# Reshaping a minibinder against a DUF3291 protein

The target was a DUF3291 domain-containing protein from Bacteroidota. Its binding site was mostly helical, a hydrophobic patch bordered by charged side chains and a short loop.

Target sequence: MPRLAQFNIIKLIDELDSPTIKEFKDFLAPVNLLAEDSPGFIWRLKDETGTDATAIETPYEDPLIFVNMSVWKDYASLADYTYQTVHSYFLKSRKKWASKMAGHTAVMWYIEEGHIPSLAEAKDKLDVLNSKGSGPEAFSMTDVYHVDGSKLKS

Starting minibinder, 90 residues: MSKPERILEKAKEEMMKSLEMLSKVKEPTEEDREKIEKQFEKVMKKVRYVKENPEKYEKDGRDYVEWMLNLIIKKMDKLGLDYIYKKYFN

Folding the sequences together gives this model.
């Protein structure tokens, strides 16, 4: 049964440990913990300490670009977590810490059960979304597709 | 760091500890309930100061405290531990 992968990037306006970025850093652990406790959660990207993904090498050259990735049973599970307000407060606050980036900064795609996507795979999916727009191969939160390739939301 | 800043930072720390404790429990034992209650008392000491002195804090700091507190309360509800926080809210 296919699973849903989600990958997102953020370019910070300053280093992770700077005073300017402190609020962003304060959100990481609570947001990640809530994801892990959500129905339908399967896996998330994290370093060997198990806390978050901020120490992981990324496929991006810019040292201010940070990544996050997670795997969910289906879109409904990911959407319920996202909609439960914790994530939305973080997203509303993001303008304070994030540089504007061209194109999409988040992408979803389906994977085989038991597959754990690599960062190279995730970057390729974001590149597809940015070049072709949403479709069955890769899609945004505003143009969601079912595993069968039909539109769920646009 | 000013006194309001130290208290806010300590509140954040205590709230995160509370959330971590709650995430590790599916069916709380009596020992679990006692530890969670003691930790929530530490949380509410710091949160009370922030709530009683709103003029000493930026809106963002007050909003973060409210957001984290609501997360803790929601997890307590799921575990049947609402009696712990209800004594602080009438």
């Amino acid at each position: 049964m296919p699973r849903l992968a989600q990958f997102n990037i953020i370019k910070l306006i300053d280093e992770l440990d700077s005073p300017t970025i402190k609020e962003f850093k304060d959100f990481l652990a609570p947001v990640n913990l809530l994801a892990e406790d959500s129905p339908g959660f399967i896996w998330r990207l994290k370093d060997e300490t198990g806390t978050d993904a901020t120490a992981i090498e990324t496929p991006y050259e810019d040292p201010l670009i940070f990544v996050n990735m997670s795997v969910w049973k289906d879109y409904a599970s990911l959407a319920d977590y996202t909609y439960q307000t914790v994530h939305s407060y973080f997203l509303k606050s993001r303008k304070k810490w994030a540089s504007k980036m061209a194109g999409h900064t988040a992408v979803m795609w389906y994977i085989e059960e038991g597959h754990i996507p690599s960062l190279a795979e995730a970057k390729d999916k974001l590149d597809v979304l940015n070049s072709k727009g949403s479709g069955p191969e890769a899609f945004s939160m505003t143009d969601v597709y079912h595993v069968d390739g039909s539109k769920l939301k646009s | 760091m000013s006194k309001p800043e130290r208290i806010l930072e300590k509140a954040k720390e205590e709230m995160m500890k509370s959330l971590e404790m709650l995430s590790k429990v599916k069916e709380p034992t009596e020992e679990d309930r006692e530890k969670i209650e003691k930790q929530f008392e530490k949380v509410m000491k710091k949160v009370r100061y922030v709530k009683e002195n709103p003029e000493k804090y930026e809106k963002d700091g007050r909003d973060y405290v409210e957001w984290m507190l609501n997360l803790i309360i929601k997890k307590m509800d799921k575990l049947g531990l609402d009696y712990i926080y209800k004594k602080y809210f009438n």

Nothing was tested at the bench: all structures and effects on binding were computed predictions.

The binder approached with its first and third helices. Its M16, L19, Y64, W67, M68 and L71 covered a patch including target F27, P30, L33 and L34. Around the rim, binder E9, K12, D60 and K75 formed salt bridges with target K22, D26, K96 and D37, respectively.

A script chose the swaps, and each variant was compared with its parent, the best design up to that point.

## M15L/S23V

With M15L/S23V, recognition of the target was predicted to improve. On the binder's first helix, S23 had rested against target L33, while valine reached both L33 and D37. Its branched, nonpolar side chain plausibly suited the leucine better. Binder position 15 made no lasting contact before or after, though an indirect contribution remained possible. Both swaps were kept.

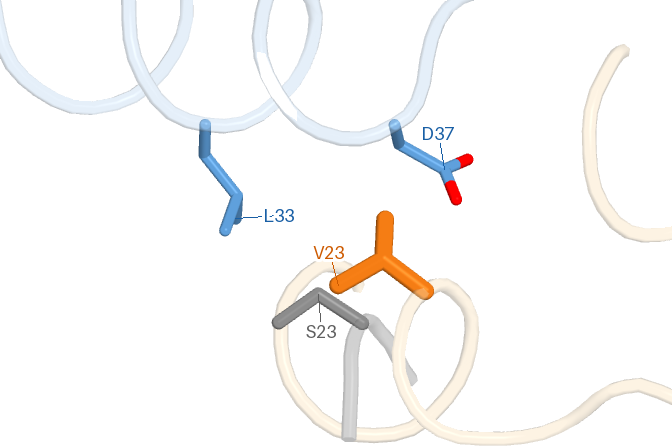
Binder S23V beside target L33 and D37, with the old side chain gray, the new one orange and target residues blue. These views use one predicted model apiece and draw its polar contacts as dashes; the text follows the consensus of the predictions, so the two can differ.

## K12H/D60Q

Following K12H/D60Q, the modelled complex was far less stable. In the parent, binder K12 had paired with target D26, and binder D60 with target K96. The variant could not be placed reliably on the target, so its contacts were unknown. Removing charges from both binding helices at once may have cost too much. The parent stayed.

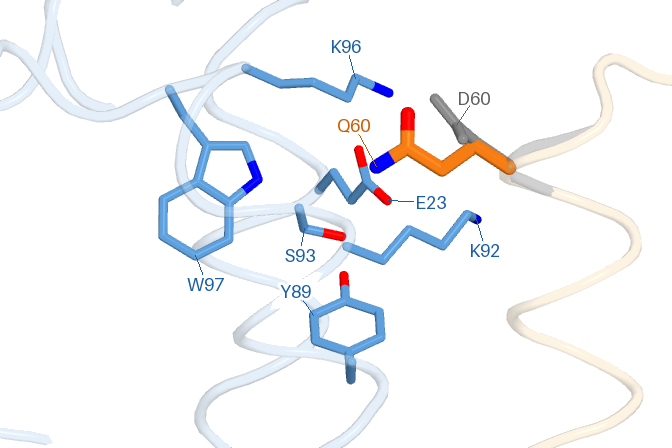
Binder D60Q, laid onto the parent's pose, near target E23, Y89, K92, S93, K96 and W97.

## L71Q

Applied to the parent, L71Q favored predicted binding. This third-helix position lay against target L34 as either leucine or glutamine. Elsewhere, binder W67 gained contact with target L34 and T85, and binder K12 formed a salt bridge with target E23. The flexible, polar glutamine may have let the interface settle more snugly. This variant became the parent.

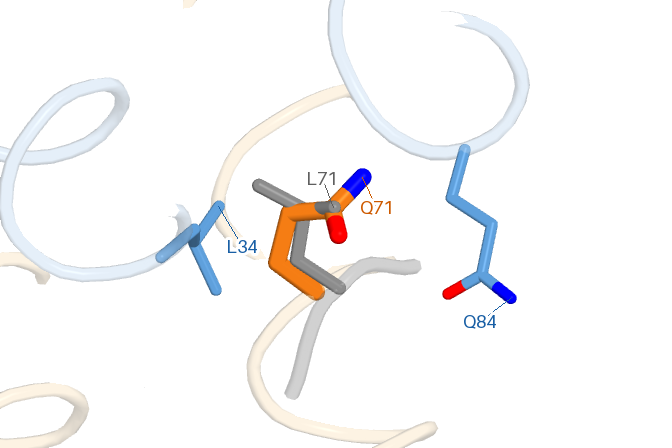
Binder L71Q with target L34 and Q84.

## R48K/G61S

With R48K/G61S, recognition was expected to deteriorate. Binder position 48, on the second helix, had no persistent target contact in either form. On the third helix, G61 had grazed target E23, whereas serine held no steady contact, and the bridge from binder K12 to E23 disappeared. These small shifts did not clearly explain the result. Neither swap was kept.

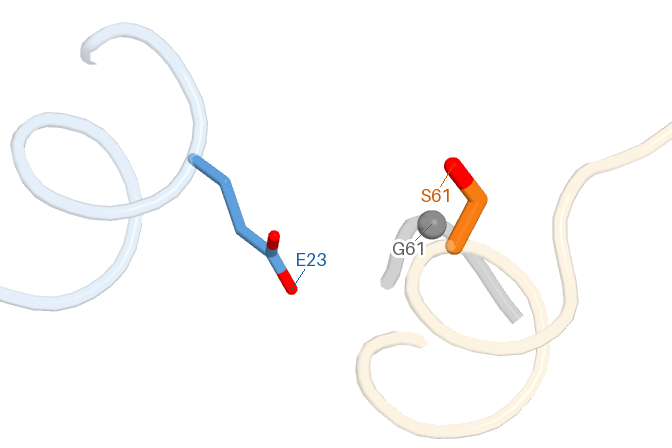
Binder G61S near target E23.

## D60E/D63N

Following D60E/D63N, the computed complex was about as stable as before. Binder E60 preserved the aspartate's contact with target E23 and its salt bridge to K96, while binder N63 leaned on target Y89 as D63 had. Similar side chains seemed to be doing similar jobs, and the parent was retained.

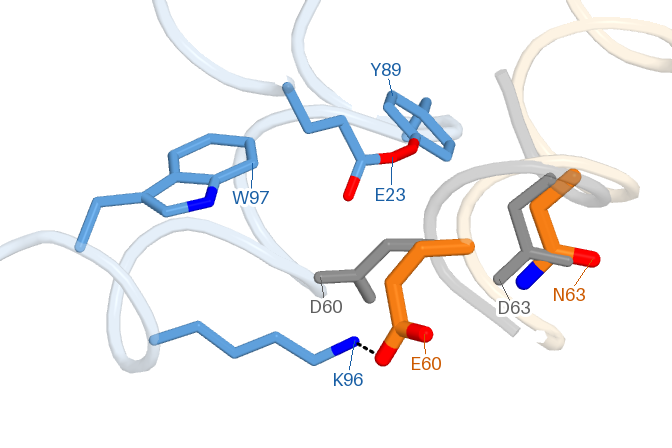
Binder D60E/D63N with target E23, Y89, K96 and W97.

## K59E/D60S/I73V

Introduced into the parent, K59E/D60S/I73V was predicted to favor binding. All three lay on the third helix. Binder K59 had lacked a steady partner, but reversing its charge produced a salt bridge with target K92. Binder S60 gave up the bridge to target K96 and hydrogen-bonded to target E23, plausibly a more comfortable neighbor for a hydroxyl than for another acid.

Binder position 73 stayed out of the interface, and K12 lost its bridge to target E23. No single swap could be credited, and all three were carried forward.

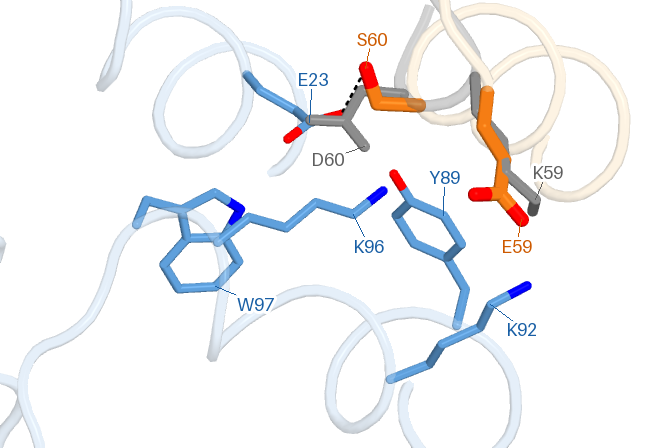
Binder K59E/D60S with target E23, Y89, K92, K96 and W97.

## E9N/Y64S

Once E9N/Y64S was made, predicted recognition deteriorated. Binder Y64 had lain against target D26 and F27 and hydrogen-bonded to the D26 backbone; the much smaller serine touched only target Y89. At binder position 9, the salt bridge to target K22 became a hydrogen bond. Lost aromatic coverage, lost charge pairing or both could have been responsible. The variant was dropped.

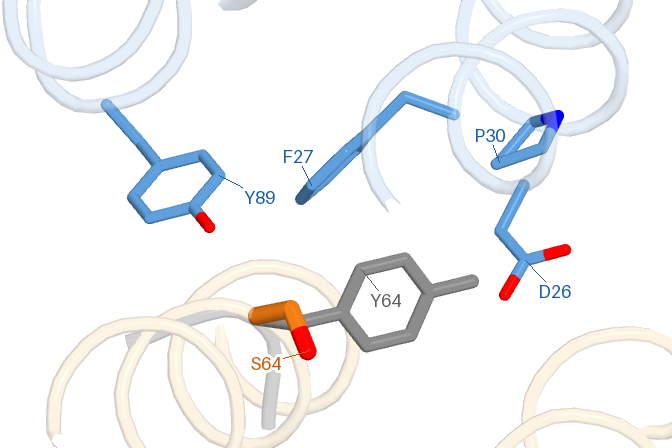
Binder Y64S with target D26, F27, P30 and Y89.

## E9D/G61I

After E9D/G61I, the modelled complex was roughly equally stable. The shorter acid at binder position 9 lost the bridge to target K22 but also escaped the like charge of target D26. Binder I61 settled against target E23, which glycine had only brushed. Gains and losses may have cancelled, and the parent stood.

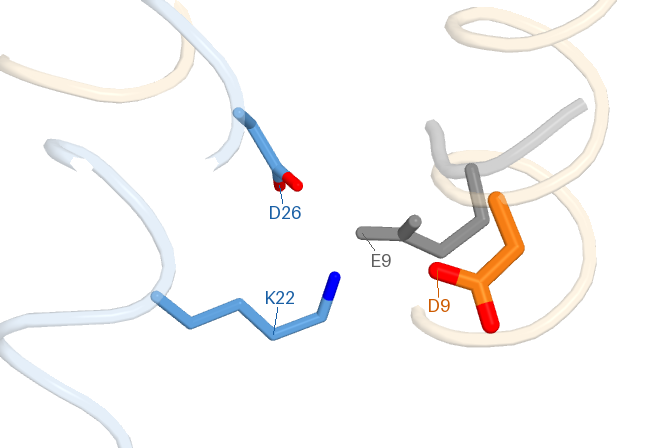
Binder E9D near target K22 and D26.

## V50I

Applied to the parent, V50I was essentially neutral for predicted binding. Neither side chain at this second-helix position engaged the target, and the binder apparently accommodated the extra carbon. The swap was not adopted.

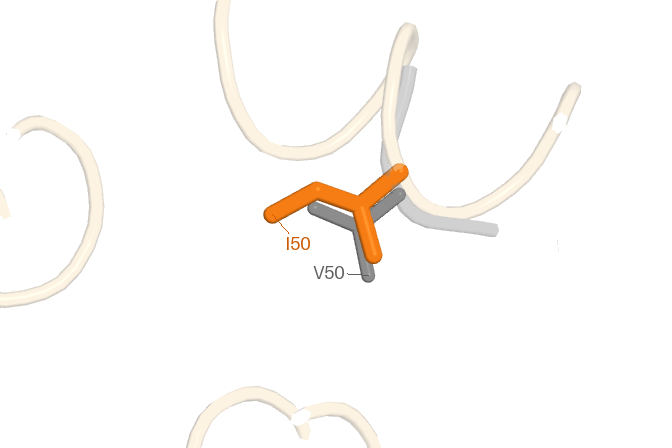
Binder V50I, with no target residue close enough to draw.

## E9Q/K12H/D63R

With E9Q/K12H/D63R, recognition was predicted to worsen. The replaced residues had formed salt bridges with target K22, D26 and K92, respectively. Now binder Q9 hydrogen-bonded to K22, and H12 merely rested on D26. Binder R63 touched target Y89 and K92 and hydrogen-bonded to S93, but brought positive charge beside a lysine.

Binder M16 also let go of target L33, and binder Y64 of target D26. The new contacts seemed a poor trade for complementary charges, and the parent remained.

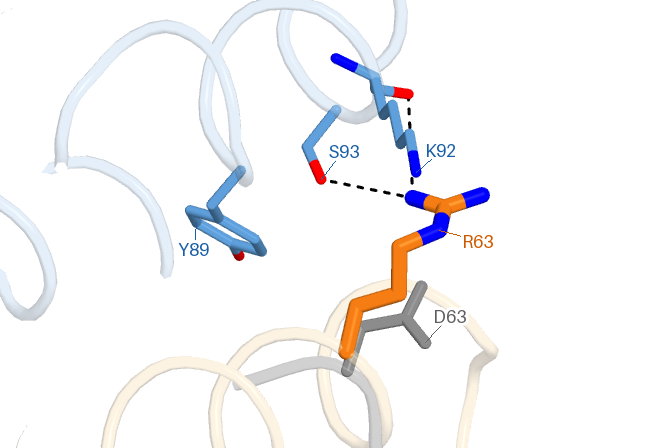
Binder D63R with target Y89, K92 and S93.

## M16R/E59Y

Following M16R/E59Y, the computed complex was much less stable. Binder M16 had stretched from the first helix across target A29, P30 and L33. Arginine only skimmed A29 and P30, probably because its charged tip suited that nonpolar surface poorly. Binder Y59 still touched and hydrogen-bonded to target K92, but without glutamate's salt bridge, so both swaps may have hurt. Both were discarded.

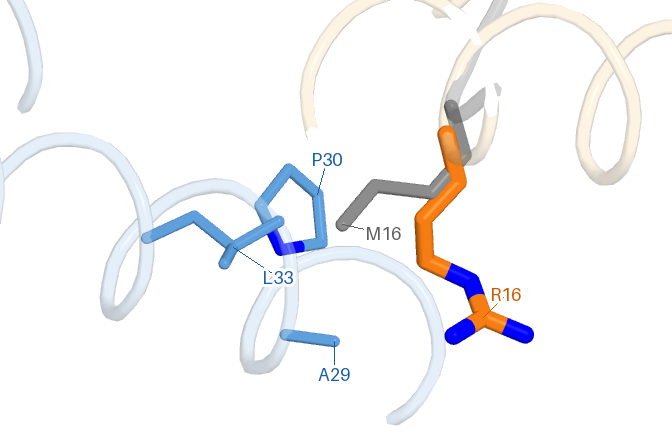
Binder M16R with target A29, P30 and L33.

## K12T/E59D/K74A

Made in the parent, K12T/E59D/K74A disfavored predicted binding. Each swap shortened a side chain, and none of the replacements held on to the target. Binder K12 and E59 had bridged to target D26 and K92, while K74, on the third helix, had hydrogen-bonded to target Q84 and its backbone. Binder E9 also lost its bridge to target K22. Since D59 kept its charge yet lost its partner, reach appeared to matter. The parent was kept.

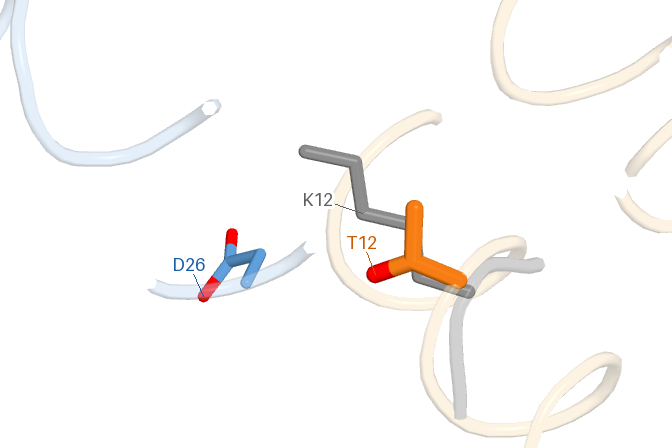
Binder K12T near target D26.

## V23N

With V23N in place, modelled recognition declined. Asparagine touched target L33 and D37 just as valine had, and binder D63 even gained packing against target K92, so contacts alone did not explain the drop. A polar amide may have been costlier to bury against leucine. Valine stayed.

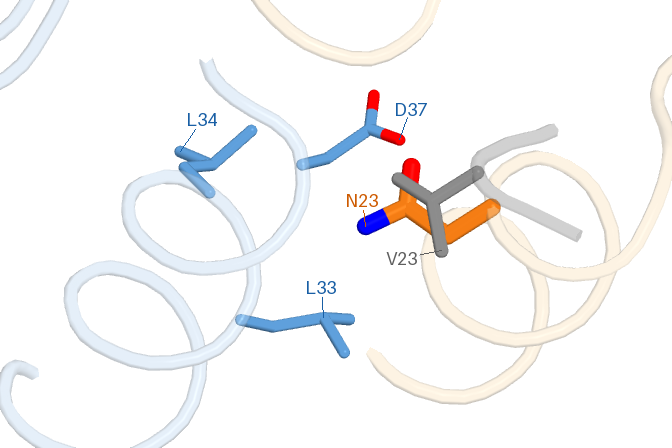
Binder V23N with target L33, L34 and D37.

## W67F/K74Y/M76L

Following W67F/K74Y/M76L, the complex was predicted to be less stable. Binder W67 had spanned target F27, P30, V31, L34, T85 and Y89, hydrogen-bonding to the T85 backbone. Phenylalanine, smaller and lacking the ring NH, picked up S88 but lost P30, T85 and Y89.

Binder Y74 touched target Q84 without lysine's hydrogen bonds, binder Y64 lost its bond to the target D26 backbone, and binder position 76 remained uninvolved. Reduced coverage and lost hydrogen bonds probably shared the blame. None of these swaps was kept.

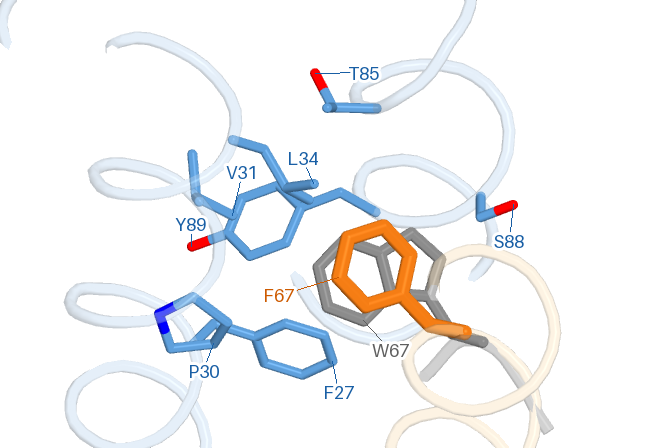
Binder W67F among target F27, P30, V31, L34, T85, S88 and Y89.

## E9K/Q71Y

Applied to the parent, E9K/Q71Y strongly disfavored computed binding. Reversing the charge at binder position 9 removed the bridge to target K22. In this parent, binder Q71 had touched target L34 and hydrogen-bonded to the Q84 backbone. Tyrosine stayed on L34 but bonded instead to target D37 and the L33 and L34 backbones.

Despite some added contacts nearby, binder L19 lost target P30 and L34, and binder W67 lost target F27, suggesting that the bulky ring disturbed the hydrophobic center. The variant was set aside.

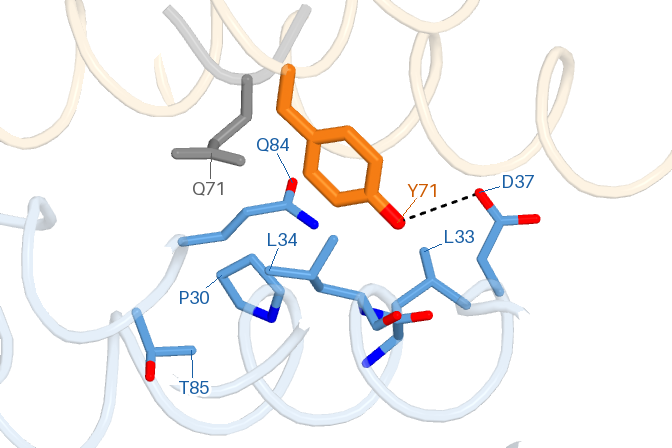
Binder Q71Y with target P30, L33, L34, D37, Q84 and T85.

## The final design: M15L/S23V/K59E/D60S/L71Q/I73V

The best design combined M15L/S23V, L71Q and K59E/D60S/I73V. It was predicted to bind far better than the starting design, with a confidently modelled interface.

Final sequence: MSKPERILEKAKEELMKSLEMLVKVKEPTEEDREKIEKQFEKVMKKVRYVKENPEKYEESGRDYVEWMLNQIVKKMDKLGLDYIYKKYFN

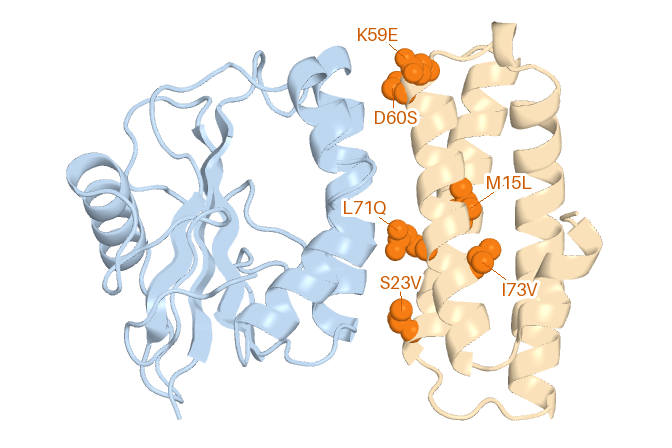
The final complex, with the target pale blue, the binder pale orange and side chains that differ from the start as orange spheres.

## What this target wants from a binder

The predictions favored a nonpolar center, with binder M16, L19, V23 and M68 covering the target helix around P30 and L33. Beside them, the large aromatics Y64 and W67 combined packing with backbone hydrogen bonds. At binder position 71, glutamine was preferred to leucine.

At the rim, they favored complementary charges with enough reach: binder K12 and K75 facing target D26 and D37, and binder E59 and D63 facing target K92. Binder S60 and K74 supplied hydrogen bonds to target E23 and Q84. The bridge from binder E9 to target K22 looked more negotiable.

The predictions argued against asparagine at binder position 23. Less certainly, because these swaps came in combinations, they also discouraged charge at 16, smaller residues at 64 or 67, a bulky ring at 71, and stripping several rim salt bridges at once.